# Shaping a minibinder against a bacterial DUF5615 protein

The target is a bacterial DUF5615 domain-containing protein, possibly just one domain of it.

Target sequence: MRIILDNCTPAPLRRHLVGHEVTLAAQRGWAALSNGDLIKVAESEFDLLITCDRNLRYQQNLTGRTIAILELGVQQWPDLKPLAPMVAQAVDTISPGQYLIILERE

Starting binder, 90 residues: SLEEELKRILRGFYQMLVDYGMLPKSAMKDLEELLKSADPERFEKAIDIGLKAMDDQAGKPLPKKNWDELDKGFDDIVAVFDEIKEALAQ

Here is the predicted structure of the unmutated complex.
């Protein structure tokens, strides 16, 4: 799958998404884009956006878009690393247009 | 040049990793040897070593500010490296 990580998603996650083509927003010069603009530029080239911006589903009309979205409830690699197997499994099973959320267990 | 900028950014990033205990002090010497080599993959290799060090979390737990600095430093590295790759593809 062609995956893009937004600017807030910790880069080491890339090493845990084996078998996928993972791009960081900074690699495309997209690190400063708003959520709406990031989705617009990414949707024609990428299958999945991984983000830790919790407001995305409230700020954007995602109806009819084919890009899948995986929202993370943590922003720091030490908090995300224990969840990396769950993230990898979600990435392997997520469908076009689907919106999934992975939260740290409370 | 973009290459000299990338080398400068890589040196600063590796120094942070050394300071935080994620790489040994000898990593600075190893970086310099790699960067002055004729290896066409020298930048990819340097970047991968840095990313693996962050992933492994070999150092101590860090404050949020320090993790933010590492993430920013890595983003700057990959941005400049991709700019170099785009220039070479033309």
């Amino acid at each position: 799958m062609r995956i893009i990580l937004d600017n807030c998603t910790p880069a080491p996650l890339r090493r845990h998404l084996v078998g996928h083509e993972v791009t960081l927003a900074a690699q495309r010069g997209w690190a400063a884009l708003s959520n709406g603009d990031l989705i617009k530029v990414a949707e024609s080239e990428f299958d999945l956006l991984i983000t830790c911006d919790r407001n995305l589903r409230y700020q954007q009309n995602l109806t009819g878009r084919t890009i899948a979205i995986l929202e993370l409830g943590v922003q720091q690699w030490p908090d995300l690393k224990p969840l990396a197997p769950m993230v990898a499994q979600a990435v392997d099973t997520i469908s076009p247009g689907q919106y999934l959320i992975i939260l740290e267990r409370e | 040049s973009l290459e000299e900028e990338l080398k400068r950014i890589l040196r600063g990033f590796y120094q942070m990793l050394v300071d935080y205990g994620m790489l040994p002090k000898s990593a600075m010497k190893d970086l310099e040897e790699l960067l002055k080599s004729a290896d066409p993959e020298r930048f990819e290799k340097a970047i991968d070593i840095g990313l693996k060090a962050m992933d492994d979390q070999a150092g101590k737990p860090l404050p949020k500010k320090n993790w933010d600095e590492l993430d920013k430093g890595f983003d700057d590295i990959v941005a400049v490296f991709d700019e170099i790759k785009e220039a070479l593809a033309q």

All structures and outcomes here are computed, with each change judged from a predicted interface rather than an experiment.

The binder rests on the target through two helices. On helix 3, L51, K52 and M54 cover the target's A11, P12 and R15, while D55 reaches its R15, H16, W77 and K81. On helix 4, W67 and D68 meet the target's Q76, W77 and P78, and F74, D75, V78 and D82 run along its A11, L24, A26 and Q27.

Each mutant is compared with the parent, the best design so far. Swaps always name binder residues.

## Helix 3 and the loop that follows

Problem: Is P63V predicted to strengthen the binder's hold on the target?

Solution: No, predicted binding gets much weaker. P63 lies in a loop and has no lasting contact with the target, yet the mutant cannot be placed reliably. Contacts do not explain this. Proline restricts the backbone, so it may help position helix 4.

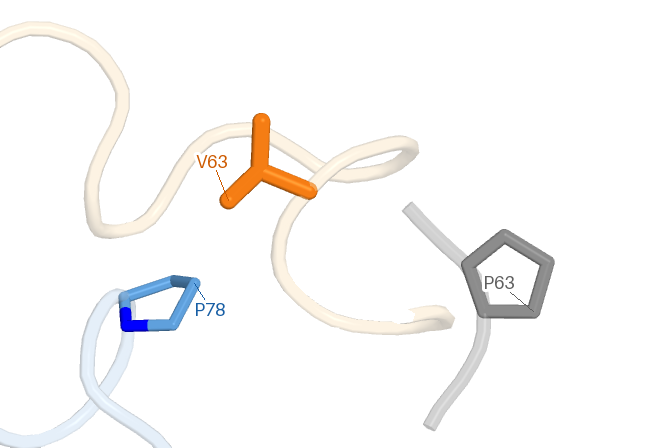
P63V overlaid on the parent's pose near target P78, with the old side chain in gray, the new one in orange and target residues in blue. Dashes in these pictures mark polar contacts in a single prediction; the description keeps to bonds found in a majority of the models.

Problem: L51H would impair predicted recognition of the target. True?

Solution: True, and severely. L51, on helix 3, packs against the target's A11, P12 and R15, and with histidine no dependable pose emerges. Alanine, proline and the stem of arginine offer a greasy surface, which probably suits leucine better than a flat, polar ring.

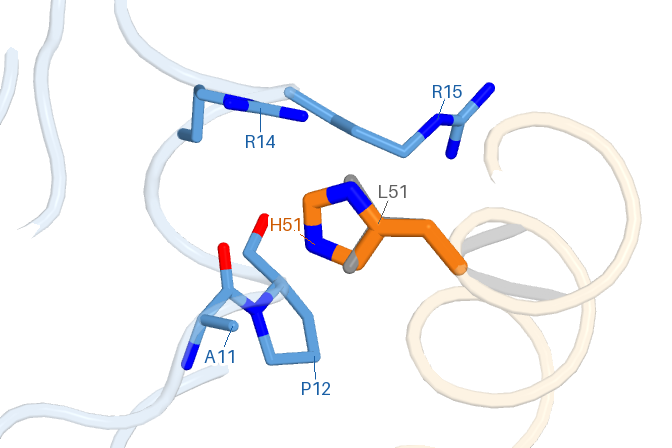
L51H overlaid on the parent's pose beside target A11, P12, R14 and R15.

Problem: So if I introduce L51Q, does predicted binding go down?

Solution: Yes, it drops sharply, and the pose is again uncertain. Glutamine is flexible and close to leucine in size, so the likelier trouble is its polar amide, which gains little from lying against the target's A11 and P12.

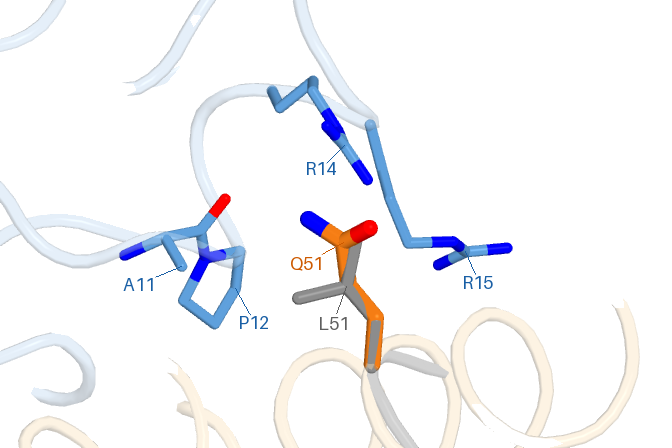
L51Q overlaid on the parent's pose, with target A11, P12, R14 and R15.

## Helix 4 and the loop before it

Problem: Is modelled complex formation favoured or disfavoured by F74Y?

Solution: Strongly disfavoured. F74, on helix 4, rests on the target's A11 and L24, while the tyrosine mutant has no convincing placement. The only addition is a hydroxyl, which suggests that this nonpolar spot lacks either room or a hydrogen-bond partner for it.

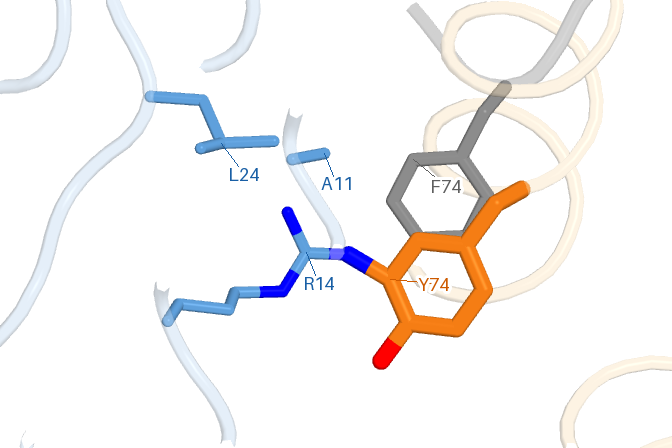
F74Y beside target A11, R14 and L24.

Problem: Does Q57I strengthen the binder's predicted grip?

Solution: No, binding is predicted to be far weaker. Q57, in the loop after helix 3, has no consistent target contact in this parent, so a lost contact cannot explain the uncertain pose. A hydrophobic side chain branched next to the backbone may disturb the loop.

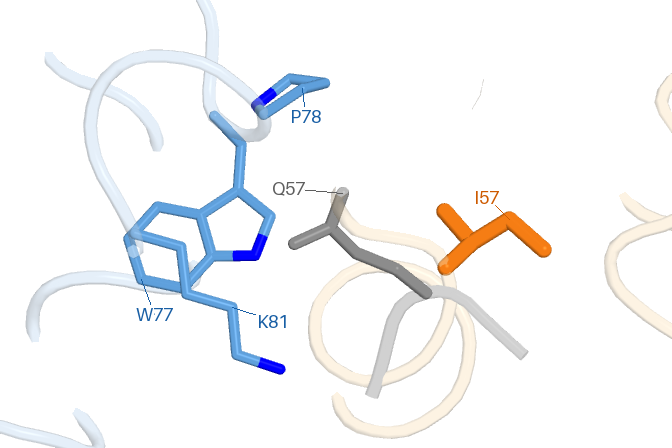
Q57I near target W77, P78 and K81.

Problem: Q57A would impair modelled recognition. True?

Solution: True, though less severely than isoleucine. This mutant also lacks a reliable pose. Alanine is small and unbranched, so bulk cannot be the whole story, and the loop may prefer a long side chain with a polar end.

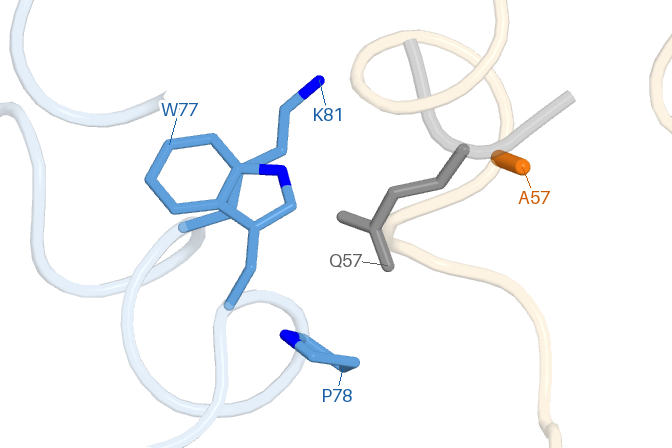
Q57A with target W77, P78 and K81.

Problem: If I introduce D75L, is binding expected to go down?

Solution: No, it is expected to go up, and this mutant becomes the parent. On helix 4, D75 lay against the target's A26, whereas L75 packs against its N7. Leucine plausibly sits more comfortably here because it has no charge to bury.

Other contacts shift too. Binder D55 now packs on target W77, and binder K64 gains packing and a backbone hydrogen bond with target Q76. Meanwhile, binder F74 leaves target L24, and binder D82 loses its hydrogen bond to target Q27.

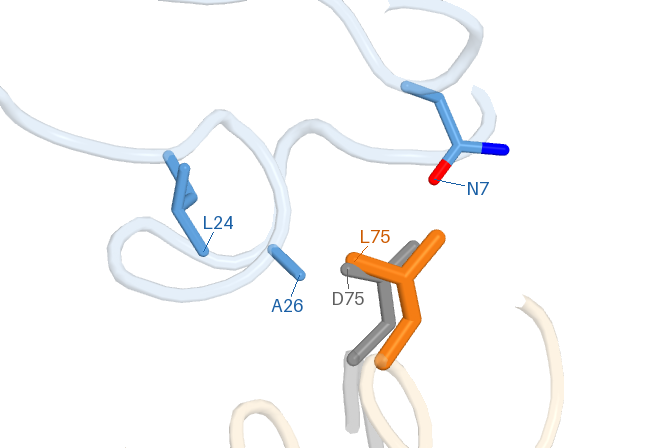
D75L among target N7, L24 and A26.

## Helix 3 and positions beyond it

Problem: Does the pair L51V and K52L favour or disfavour the predicted complex?

Solution: It heavily disfavours it. In the parent, L51 covers the target's A11, P12 and R15, and K52 also leans on R15. The mutant has no trustworthy pose. Valine may be too short and is less suited to helices, but the effect of either swap alone is unknown.

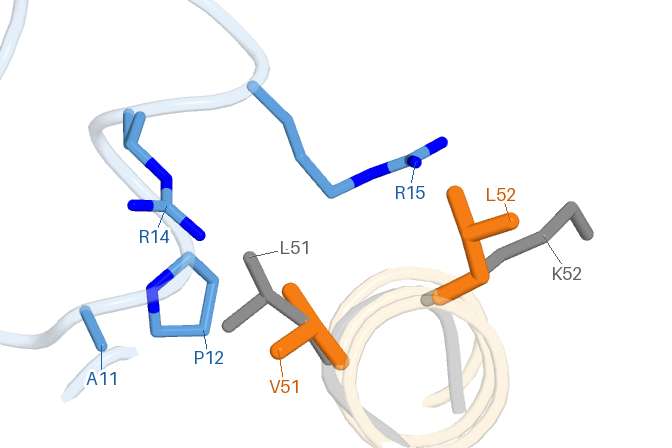
L51V and K52L overlaid on the parent's pose near target A11, P12, R14 and R15.

Problem: Does D55V tighten the modelled hold on the target?

Solution: No, modelled binding gets much weaker. D55, on helix 3, forms salt bridges with the target's R15 and K81 and hydrogen bonds with its H16 and W77, plus backbone-mediated bonds with W77 and K81. Valine has neither charge nor side-chain hydrogen bonding, which probably explains why no clear pose survives.

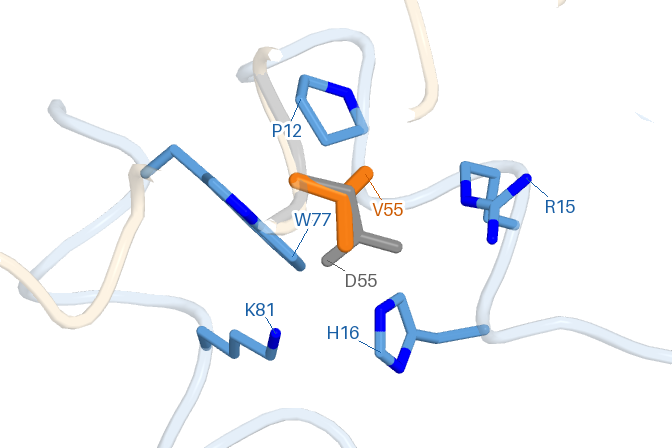
D55V overlaid on the parent's pose among target P12, R15, H16, W77 and K81.

Problem: L51F together with D82Y would impair predicted recognition. True?

Solution: True, by a wide margin. The parent's L51 lies on the target's A11, P12 and R15, and its D82, on helix 4, touches the target's Q27. With both aromatic rings present, the placement becomes doubtful. Either could crowd the interface, and this mutant cannot tell them apart.

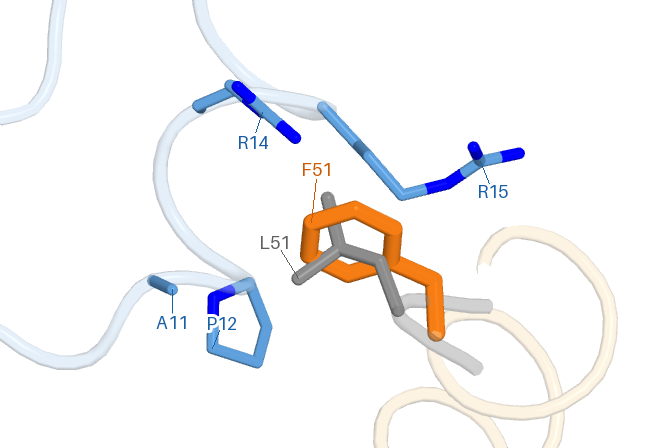
L51F beside target A11, P12, R14 and R15.

Problem: So if I introduce L51D, does computed binding go down?

Solution: Yes, it falls steeply, leaving no reliable pose. The target's nearby R15 might seem to invite an acid, but leucine also covers its A11 and P12. As with histidine and glutamine, a polar group appears to be a poor substitute for that packing.

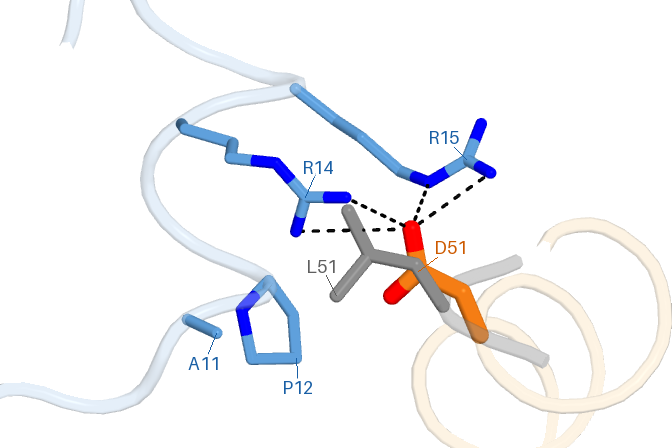
L51D with target A11, P12, R14 and R15.

Problem: Is predicted complex formation favoured or disfavoured by E32D?

Solution: Neither, as it is essentially unaffected. Position 32 is on helix 2, and neither acid makes a regular contact with the target. The swap shortens the side chain and keeps its charge. The parent stays.

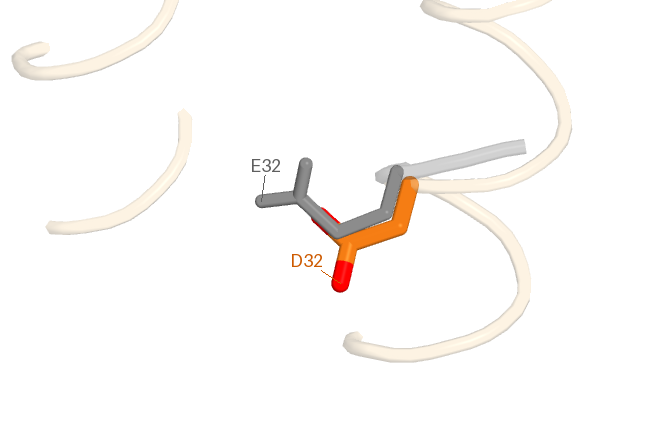
E32D, with no target residue close enough to be drawn.

Problem: Are D55W and D56E together predicted to strengthen binding?

Solution: No, they are predicted to weaken it greatly, and the pose becomes uncertain. Tryptophan removes the charge that D55 offers the target's R15 and K81, while its helix 3 neighbour D56 only grazes K81. The D55V result makes position 55 the likelier cause, although D56E is not tested alone.

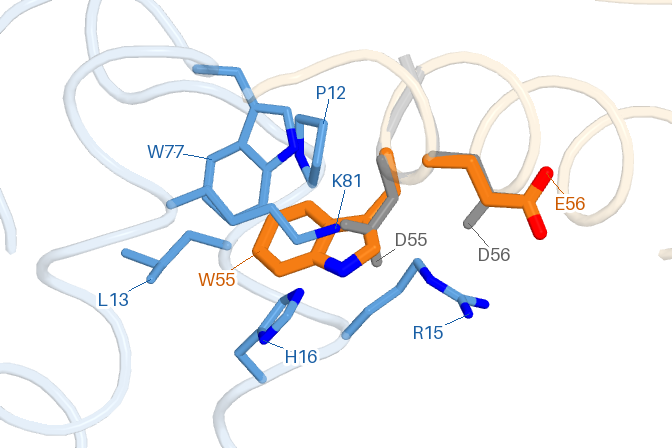
D55W and D56E overlaid on the parent's pose near target R15, H16, W77 and K81.

## Helix 4 and the binder's periphery

Problem: D71Q would impair predicted recognition. True?

Solution: Not true. Predicted recognition improves greatly, and this mutant becomes the parent. D71, on helix 4, has no stable target contact. Q71 hydrogen-bonds to the backbone of the target's N7, T9 and A11 and packs on its P10. Glutamine reaches farther than aspartate and can both donate and accept hydrogen bonds, which likely lets it match this stretch of backbone.

Binder F74 also regains target L24 and binder L75 picks up target A26, while binder K64 gives up its backbone hydrogen bond with target Q76.

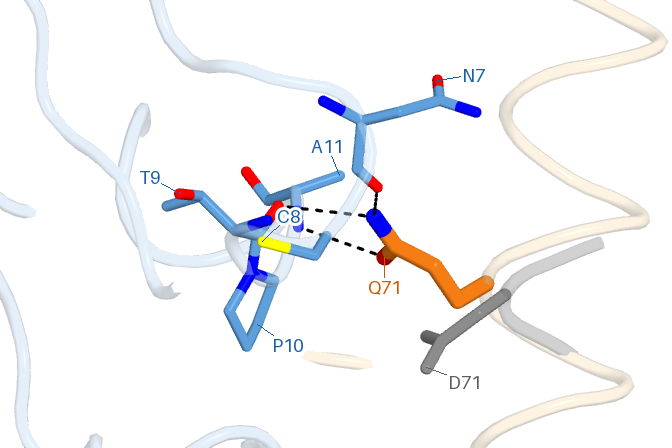
D71Q beside target N7, C8, T9, P10 and A11.

Problem: If I introduce D82Q and E83R, does predicted binding go down?

Solution: No, it goes up, and both swaps are carried forward. On helix 4, Q82 packs against the target's Q27 as D82 did, and position 83 has no steady contact before or after. The contacts therefore do not explain the gain. Replacing two acids may ease repulsion within the binder, but neither swap can take the credit alone.

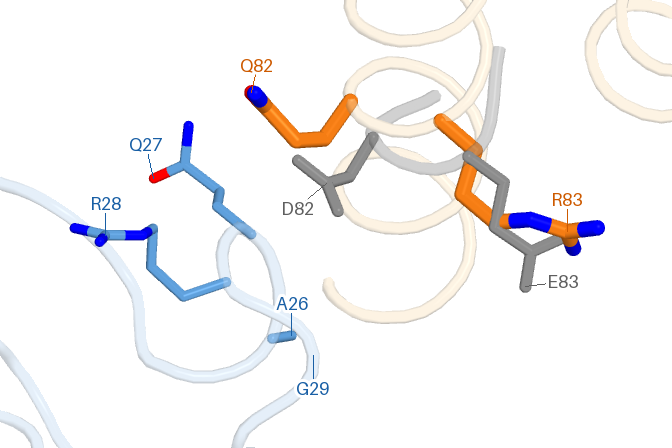
D82Q and E83R near target A26, Q27, R28 and G29.

Problem: Is the modelled complex favoured or disfavoured by L34S?

Solution: Neither, as it fares about the same. Position 34, on helix 2, does not engage the target as leucine or as serine, so even this sizeable change in chemistry has little apparent bearing on the interface. The swap is not kept.

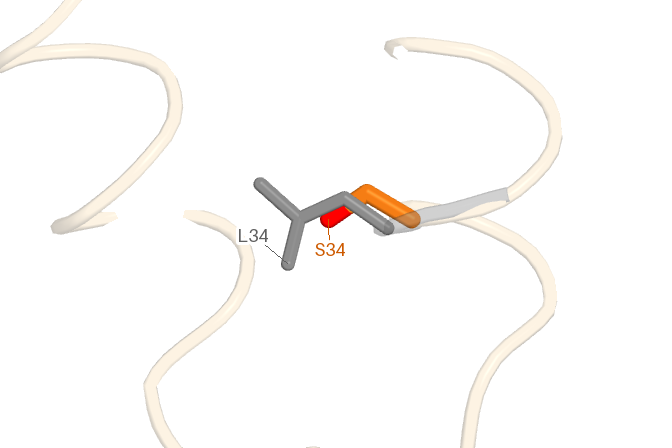
L34S, with no target residue near enough to appear.

Problem: Does Q57K strengthen the predicted hold on the target?

Solution: No, predicted binding stays roughly where it was, so the parent is kept. In this parent, Q57 packs on the target's W77 and P78. Lysine loses that packing, but binder M54 gains a backbone hydrogen bond with target W77, and binder A58 meets target K81, perhaps compensating. Tolerance of lysine fits a preference for long, polar side chains here, though isoleucine and alanine were tried in a different parent.

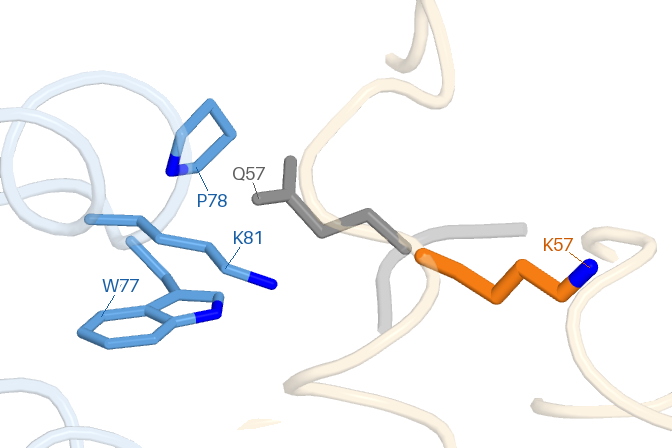
Q57K near target W77, P78 and K81.

## The whole interface

The best design carries D71Q, D75L, D82Q and E83R. Its modelled interface is confident, and it is predicted to bind far better than the starting design.

Final binder: SLEEELKRILRGFYQMLVDYGMLPKSAMKDLEELLKSADPERFEKAIDIGLKAMDDQAGKPLPKKNWDELQKGFLDIVAVFQRIKEALAQ

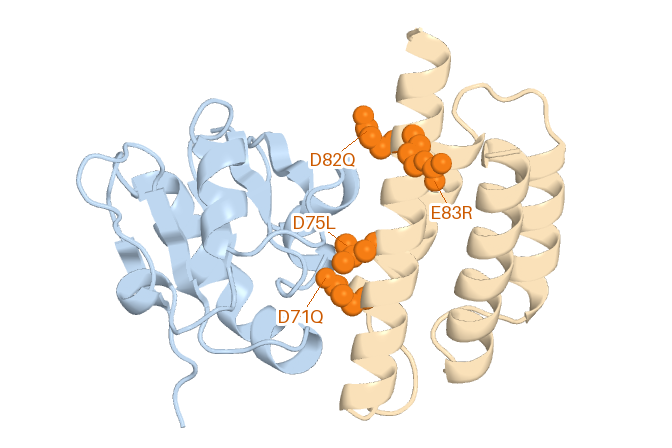
The final complex, with the target in pale blue, the binder in pale orange and side chains that differ from the start as orange spheres.

On helix 3, the predictions favour leucine at 51 over the target's A11, P12 and R15, and aspartate at 55 between its R15 and K81. On helix 4, they favour glutamine at 71 to bond with the target's backbone at N7, T9 and A11, phenylalanine at 74 against its A11 and L24, and leucine at 75 against its N7 and A26. Q82 and R83 are favoured as a pair. Binder M54, W67, D68 and V78 also contact the target, but their preferences are untested.

In the connecting loop, the predictions favour keeping P63 and a long, polar residue at 57, while the swaps tried on helix 2 make little difference. They argue against polar or charged side chains at 51, nonpolar ones at 55 or 57, and an added hydroxyl at 74.